# Side-chain swaps in a minibinder against a STAS domain

The target is a STAS domain-containing protein from Streptomycetaceae: MATTVTLDGELDLLTTARTTGLLAAAALTTSDIVVDLRSVTFMDATGLGPLVRTACQMGRRGGRVTLVVTDPWLERVLRLARLTDLFTVVRQCGDADTYCPRHA

The starting binder has 65 residues: MRFFDEEDEEVRRELRRIARKIFEILLETIEKEYKKNGGKPDYEPIEKIFDKFEKLMEEILKKLQ

The predicted pose of the binder on its target:
């Protein structure tokens, strides 16, 4: 059973601690995490760091991080960094093999 | 929200620009390292690069404080 984390706004140095906390909390309950990035408006390497760290941790445990991405720039960044080998990347939540987001 | 008020945010915008430029250089470095090693998908080199970058940016932020 996968846990979904929805992120929005800016993922940068100023938000890194919050992102890390959300991902760490999800990682305590599962090794399969879905991170919905469709509402993210900005990301740089400091914002990407928590995602990469979590993916490495889940991969070591035999789990997986799935990213929901529609922004062409972000898809290009993930491909250039070879991060498509660390993550499962999809354009839409649902249909594939993951659950839609949990409602609050 | 796709834009911000710019007064105090000019410093933040400059930090974002610097971080993005360094990020582009970091991505090129990662790509070159993996091409040299036959494209191995190792977690440890990637994780270490991001850890070092995060620590560097934290130190820069402390100096701005």
């Amino acid at each position: 059973m996968a846990t979904t984390v929805t992120l929005d706004g800016e993922l940068d140095l100023l938000t890194t601690a919050r992102t890390t906390g959300l991902l760490a909390a999800a990682a305590l309950t599962t090794s399969d995490i879905v991170v919905d990035l469709r509402s993210v408006t900005f990301m740089d390497a400091t914002g990407l760091g928590p995602l990469v760290r979590t993916a490495c941790q889940m991969g070591r445990r035999g789990g997986r991080v799935t990213l929901v991405v529609t922004d062409p720039w972000l898809e290009r960044v993930l491909r250039l960094a070879r991060l498509t080998d660390l993550f499962t990347v999809v354009r839409q939540c649902g249909d594939a093999d993951t659950y839609c987001p949990r409602h609050a | 929200m796709r834009f911000f008020d710019e007064e105090d945010e000019e410093v933040r915008r400059e930090l974002r620009r610097i971080a993005r430029k360094i990020f582009e250089i970091l991505l090129e470095t990662i790509e070159k390292e993996y091409k040299k090693n036959g494209g191995k998908p190792d977690y440890e080199p990637i994780e270490k690069i991001f850890d070092k970058f995060e620590k560097l940016m934290e130190e820069i932020l402390k100096k701005l404080q």

The binder lays two helices across the target. The site runs from a loop carrying the target's Glu10, Asp12, Leu13 and Leu14, past Asp44 and a helical face spanning Ala45 to Cys56, to Val77, Ala81 and Arg82. All structures and binding effects here, however plausible, are predictions rather than measurements.

Each variant is built on the current lead, initially the starting binder, and compared with it. Swaps always refer to binder positions.

## 1. R12W and D51Q

This variant ranks lower than the starting binder. On helix 1, Arg12 pairs with the target's Asp12 and rests on Leu14; on helix 2, Asp51 pairs with the target's Arg53. Both replacements are uncharged, so lost salt bridges may be the cost, although the variant has no reliable pose to confirm this.

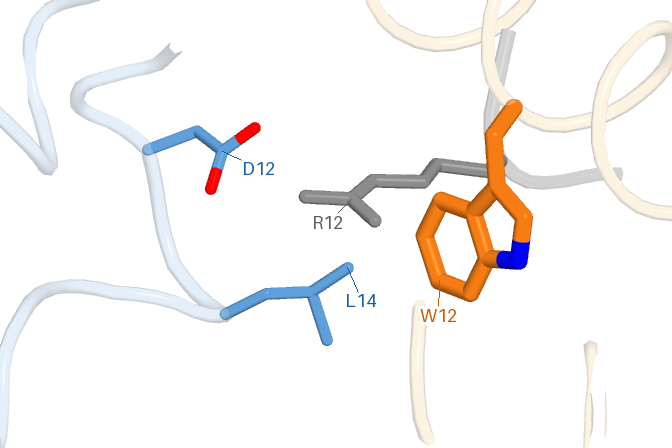
R12W beside the target's Asp12 and Leu14, with the old side chain gray, the new one orange and target residues blue. Here and below, any dashes link polar atoms that lie close in one sampled model; the description keeps to bonds found in a majority of the models.

## 2. R16Y, R20A, F23I and M57L

The variant comes out behind in the prediction. It gives up Arg16's salt bridge to the target's Glu10 and reshapes the side chains covering the target's Ala45 and Val77 (Phe23) and Leu13 and Thr46 (Met57). Its placement is uncertain, and no single swap can be blamed.

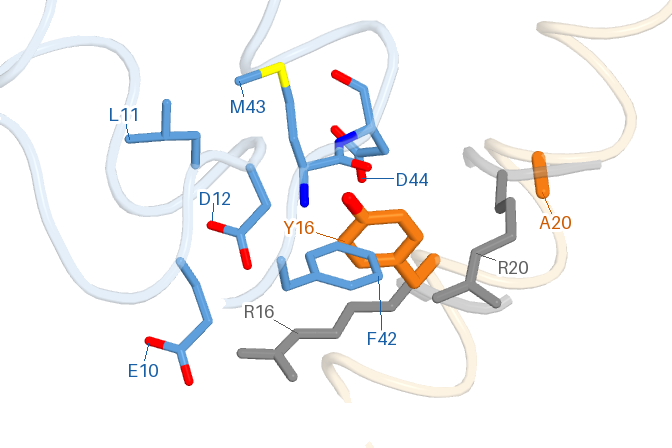
R16Y and R20A overlaid on the earlier pose, near the target's Glu10, Phe42 and Asp44.

## 3. F4E and E58P

By the model, this pair is less likely to bind. Phe4, in the N-terminal loop, has no lasting contact, and Glu58 only grazes the target's Leu13. Proline may disrupt helix 2, but no dependable pose emerges to show it.

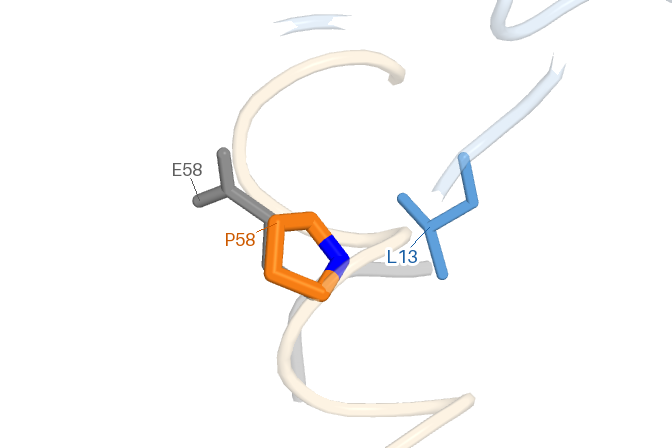
E58P overlaid on the earlier pose, near the target's Leu13.

## 4. F4N, R12V, I46V and E54L

These swaps rank lower, and the docking is unresolved. Valine and leucine cannot reproduce the salt bridges from Arg12 to the target's Asp12 and from Glu54 to its Arg53. Those losses may matter, but their effect is not separated from the other changes.

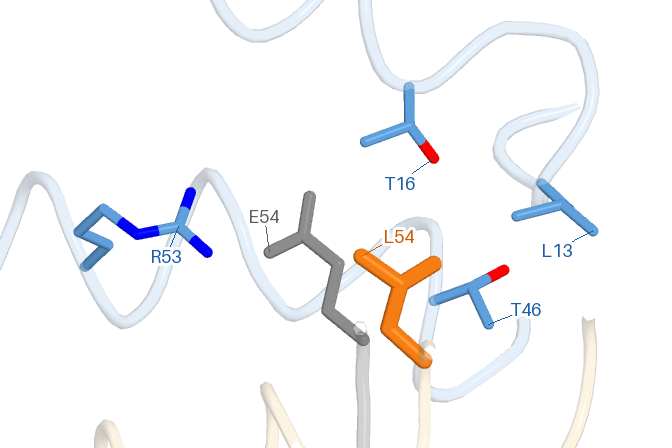
E54L near the target's Thr46 and Arg53.

## 5. F23A

The ranking is essentially unchanged, and the current lead stays. Alanine removes the helix 1 ring that lies against the target's Ala45 and Val77, which would ordinarily be expected to cost packing. The contacts do not explain the tie, and the variant's pose is uncertain.

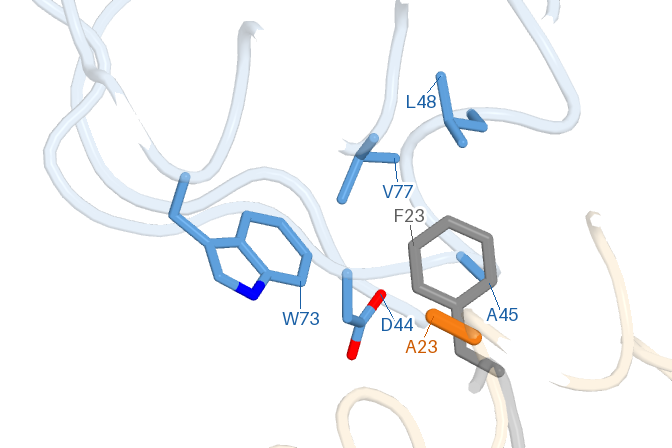
F23A near the target's Ala45, Leu48 and Val77.

## 6. R16Y, R20K, F50I and D51M

The prediction puts this variant behind, with no clear binding position. Besides removing the binder's charges opposite the target's Glu10 and Arg53, it shrinks Phe50, which covers the target's Leu48, Gly49 and Val52. A branched isoleucine may fit poorly over the flat surface that glycine leaves.

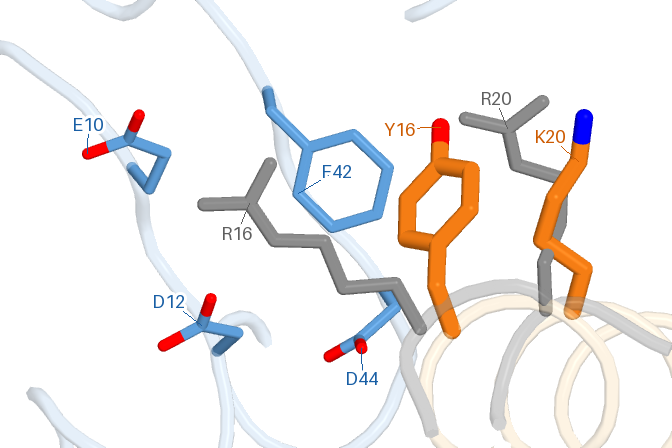
R16Y and R20K overlaid on the earlier pose, near the target's Glu10 and Phe42.

## 7. F23Y and E47D

Both swaps are conservative, yet the variant ranks lower. Tyrosine brings a hydroxyl toward the target's nonpolar Ala45 and Val77, while aspartate shortens a side chain that reaches its Cys56 and Arg60. Either could be unfavorable; the pose is too uncertain to tell.

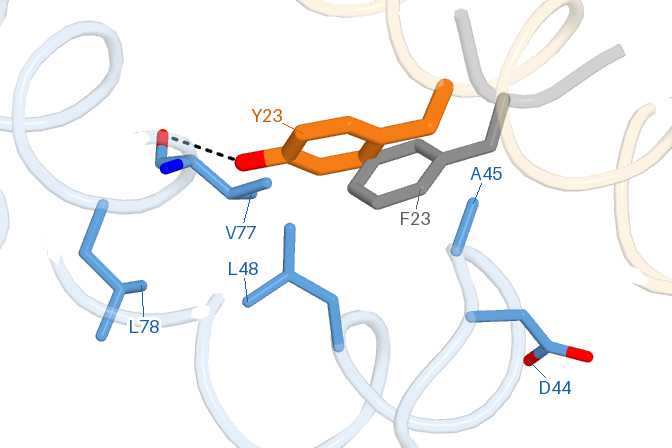
F23Y near the target's Ala45, Leu48 and Val77.

## 8. Y34W and E47L

This variant comes out ahead in the prediction and becomes the current lead. Trp34 lies against the target's Arg82, as tyrosine did. Leu47 gives up the salt bridge to the target's Arg60 but keeps Cys56 and adds packing on Val52 and Arg53. The binder's Phe50 also reaches the target's Ala45. Broader nonpolar contact plausibly outweighs the lost charge pair, though neither swap is tested alone.

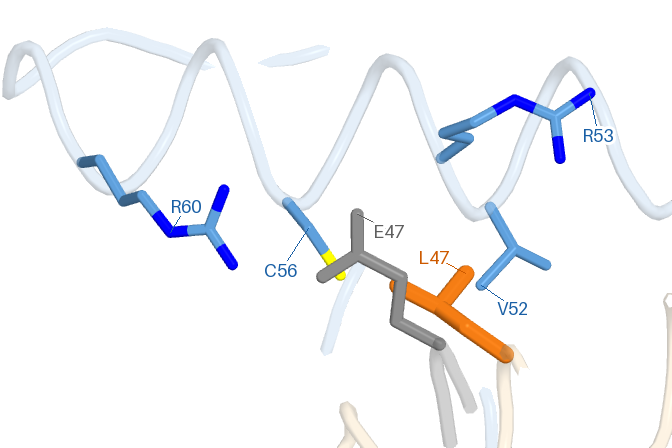
E47L among the target's Val52, Arg53, Cys56 and Arg60.

## 9. A19L and F50N

The variant ranks far lower and cannot be placed reliably. Ala19 sits against the target's Asp44, where leucine may be too bulky. Asparagine replaces Phe50's ring with a small polar group, a likely mismatch for the target's Ala45, Leu48, Gly49 and Val52.

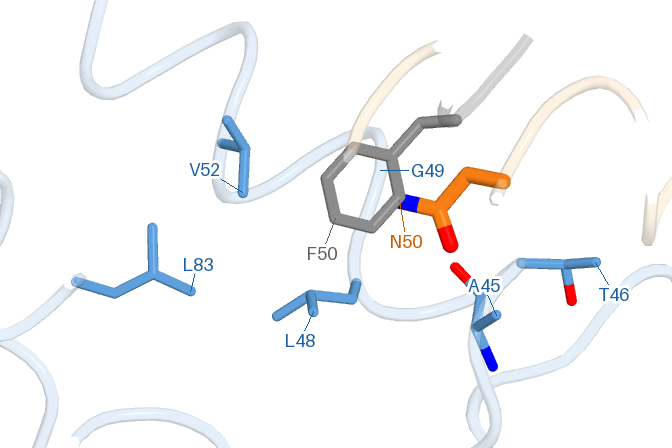
F50N facing the target's Ala45, Leu48, Gly49 and Val52.

## 10. R16Q

This single swap is more likely to bind, by the model, and is carried forward. Arg16 formed a salt bridge with the target's Glu10. Gln16 instead hydrogen-bonds to both Glu10 and Asp12 while staying against Phe42, suggesting that a shorter amide fits this acidic loop better. The binder's Leu15 gains the target's Leu13, and Arg20 bonds to the backbone of the target's Met43, although the binder's Asp51 loses its salt bridge.

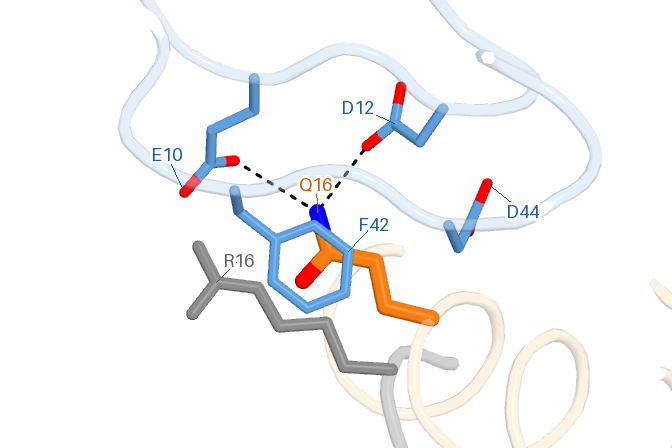
R16Q near the target's Glu10, Asp12 and Phe42.

## 11. E54R and M57Q

The pair falls far behind in the prediction, without a trustworthy pose. Position 54 switches from pairing with the target's Arg53 to sharing its charge, and Met57, which rests on the target's Thr46, becomes polar. Repulsion is a possible cause, but only an inference.

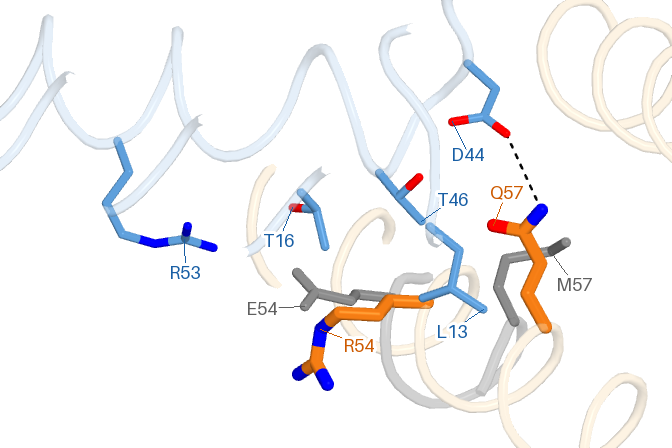
E54R and M57Q near the target's Asp44, Thr46 and Arg53.

## 12. R2I, E31Q, E54R and M57Q

This variant ranks higher, and all four swaps enter the current lead. Arg54 trades the old salt bridge for packing on the target's Thr46, and Gln57 keeps Thr46 while hydrogen-bonding to Asp44. The binder's Phe23 gains the target's Asp44 and Leu48, as Phe53 loses Ala45 and Thr46.

Variant 11 carries the same helix 2 swaps, so charge repulsion cannot be the whole explanation there. The reversal depends on R2I, E31Q or both. Since Ile2 makes no stable contact and Gln31 only brushes the target's Leu80, the contacts leave it unexplained.

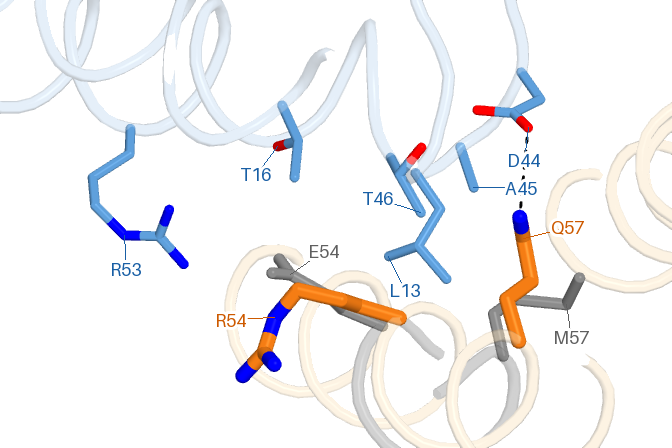
M57Q and E54R near the target's Asp44, Thr46 and Arg53.

## 13. L15H

The prediction is about level, and the swap is not kept. The more polar histidine loses Leu15's contact with the target's Leu13. The binder's Arg12 also releases the target's Asp12 and Leu14, and Leu61 leaves Leu13. These contacts appear dispensable in this background.

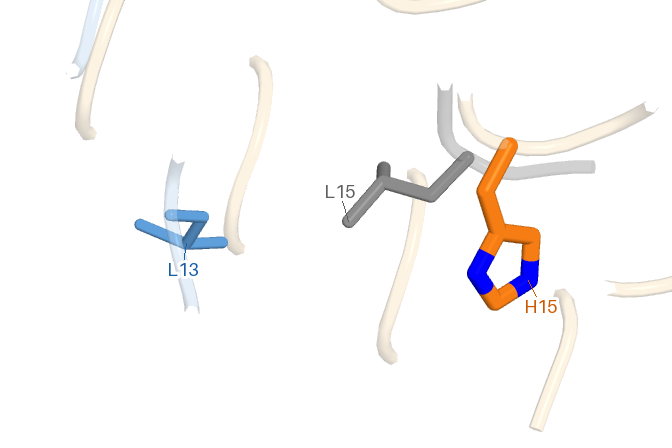
L15H beside the target's Leu13.

## 14. A19G, R20A, Q31F and Q57R

By the model, this variant is far less likely to bind, and its pose is undetermined. Glycine may loosen helix 1 beside the target's Asp44, and alanine removes Arg20's reach to the target's Phe42. Phenylalanine adds bulk near the target's Leu80, while arginine replaces the amide bonded to its Asp44. The individual effects are unknown.

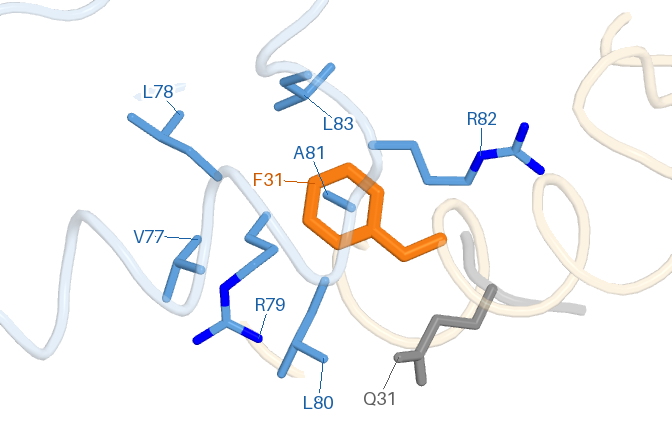
Q31F overlaid on the earlier pose, near the target's Leu80, Ala81 and Arg82.

## 15. L47M and F50M

The double swap ranks far lower and yields no convincing pose. Leu47 and Phe50 together cover the target's helical face from Ala45 to Cys56. Flexible methionines preserve the nonpolar character, so the result suggests that shape matters too.

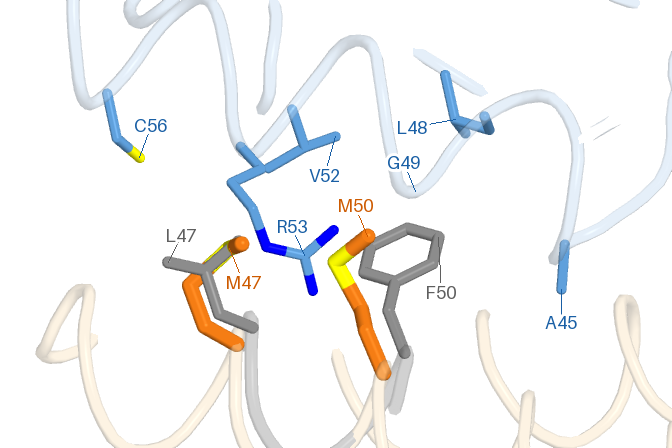
F50M and L47M overlaid on the earlier pose, near the target's Leu48, Val52 and Cys56.

## 16. M1N and E7V

The variant moves ahead in the prediction and becomes the current lead. Glu7 had no persistent contact, whereas Val7 packs on the target's Leu14, joined by the binder's Phe4. Asn1 drops methionine's faint touch on that leucine, and the binder's Gln16 loses its bond to the target's Glu10. A nonpolar cover for Leu14 probably helps, although the swaps are not separated.

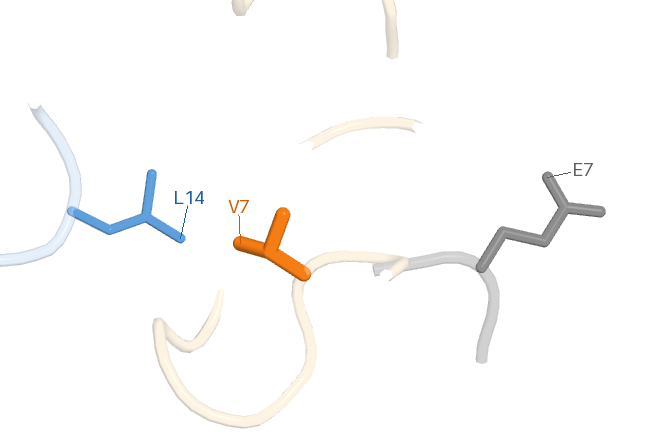
E7V beside the target's Leu14, with the old binder overlaid on the new pose.

## 17. L15M, R20Y, L47W and Q57N

This variant ranks far lower. Met15 retains the target's Leu13, and Tyr20 retains its Phe42 and Trp73, but Arg20's hydrogen bond to the Met43 backbone disappears. Trp47 keeps the target's Arg53 but loses Val52, and the shorter Asn57 touches Thr46 without bonding to Asp44. The binder's Tyr43 also leaves the target's Cys56. These losses apparently outweigh gains elsewhere, including a restored bond from Gln16 to the target's Glu10.

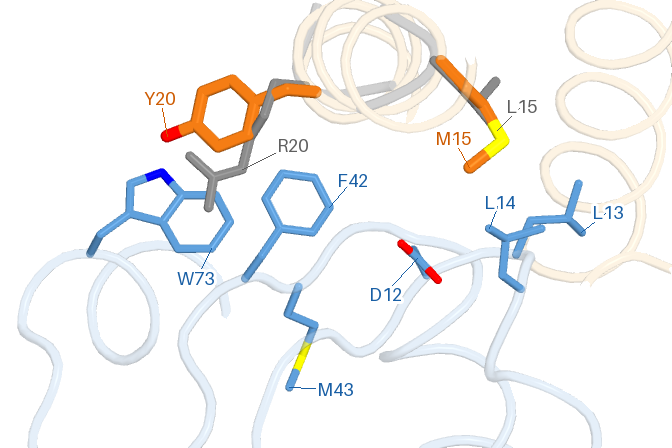
R20Y and L15M near the target's Leu13, Phe42, Met43 and Trp73.

## The final design

Variant 16 is the best overall, ranking far above the start with a confidently predicted interface. It carries M1N, R2I, E7V, R16Q, E31Q, Y34W, E47L, E54R and M57Q.

Its sequence is: NIFFDEVDEEVRRELQRIARKIFEILLETIQKEWKKNGGKPDYEPILKIFDKFRKLQEEILKKLQ

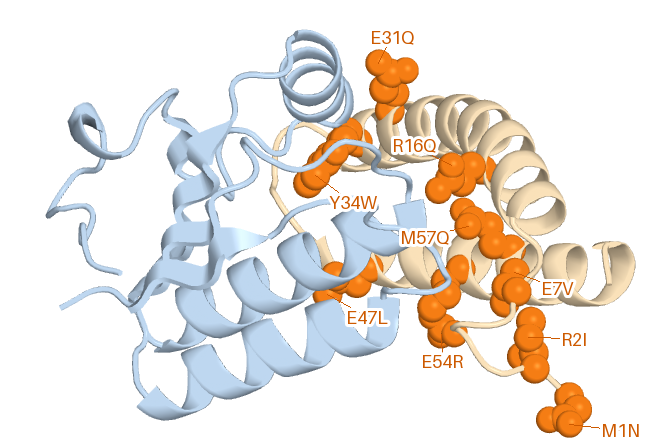
The final complex, with the target pale blue, the binder pale orange and side chains that differ from the start as orange spheres.

## What the predictions favor

The predictions favor a nonpolar center with well-fitted side chains: Phe50 over the target's Ala45, Leu48, Gly49 and Val52, and Leu47 against Val52 and Arg53. The binder's Phe23 reaches the target's Trp73 and Val77, although alanine there ties in the starting background. At the ends of the site, the binder's Phe4 and Val7 cover the target's Leu14, and Trp34 lies on its Arg82.

Around this center, hydrogen bonding is favored. Gln16, the only improvement isolated as a single swap, engages the target's Asp12. Arg20 bonds to the target's Met43 backbone, and Gln57 to its Asp44. Salt bridges can be traded away at positions 16, 47 and 54, while the final design has them at 12, 13 and 51.

The cautions come from combined swaps and are therefore tentative: avoid replacing Phe50, Ala19 or Arg20, substituting methionine or tryptophan for Leu47, or putting proline in helix 2. Arg54 with Gln57 is favored only alongside the swaps at positions 2 and 31.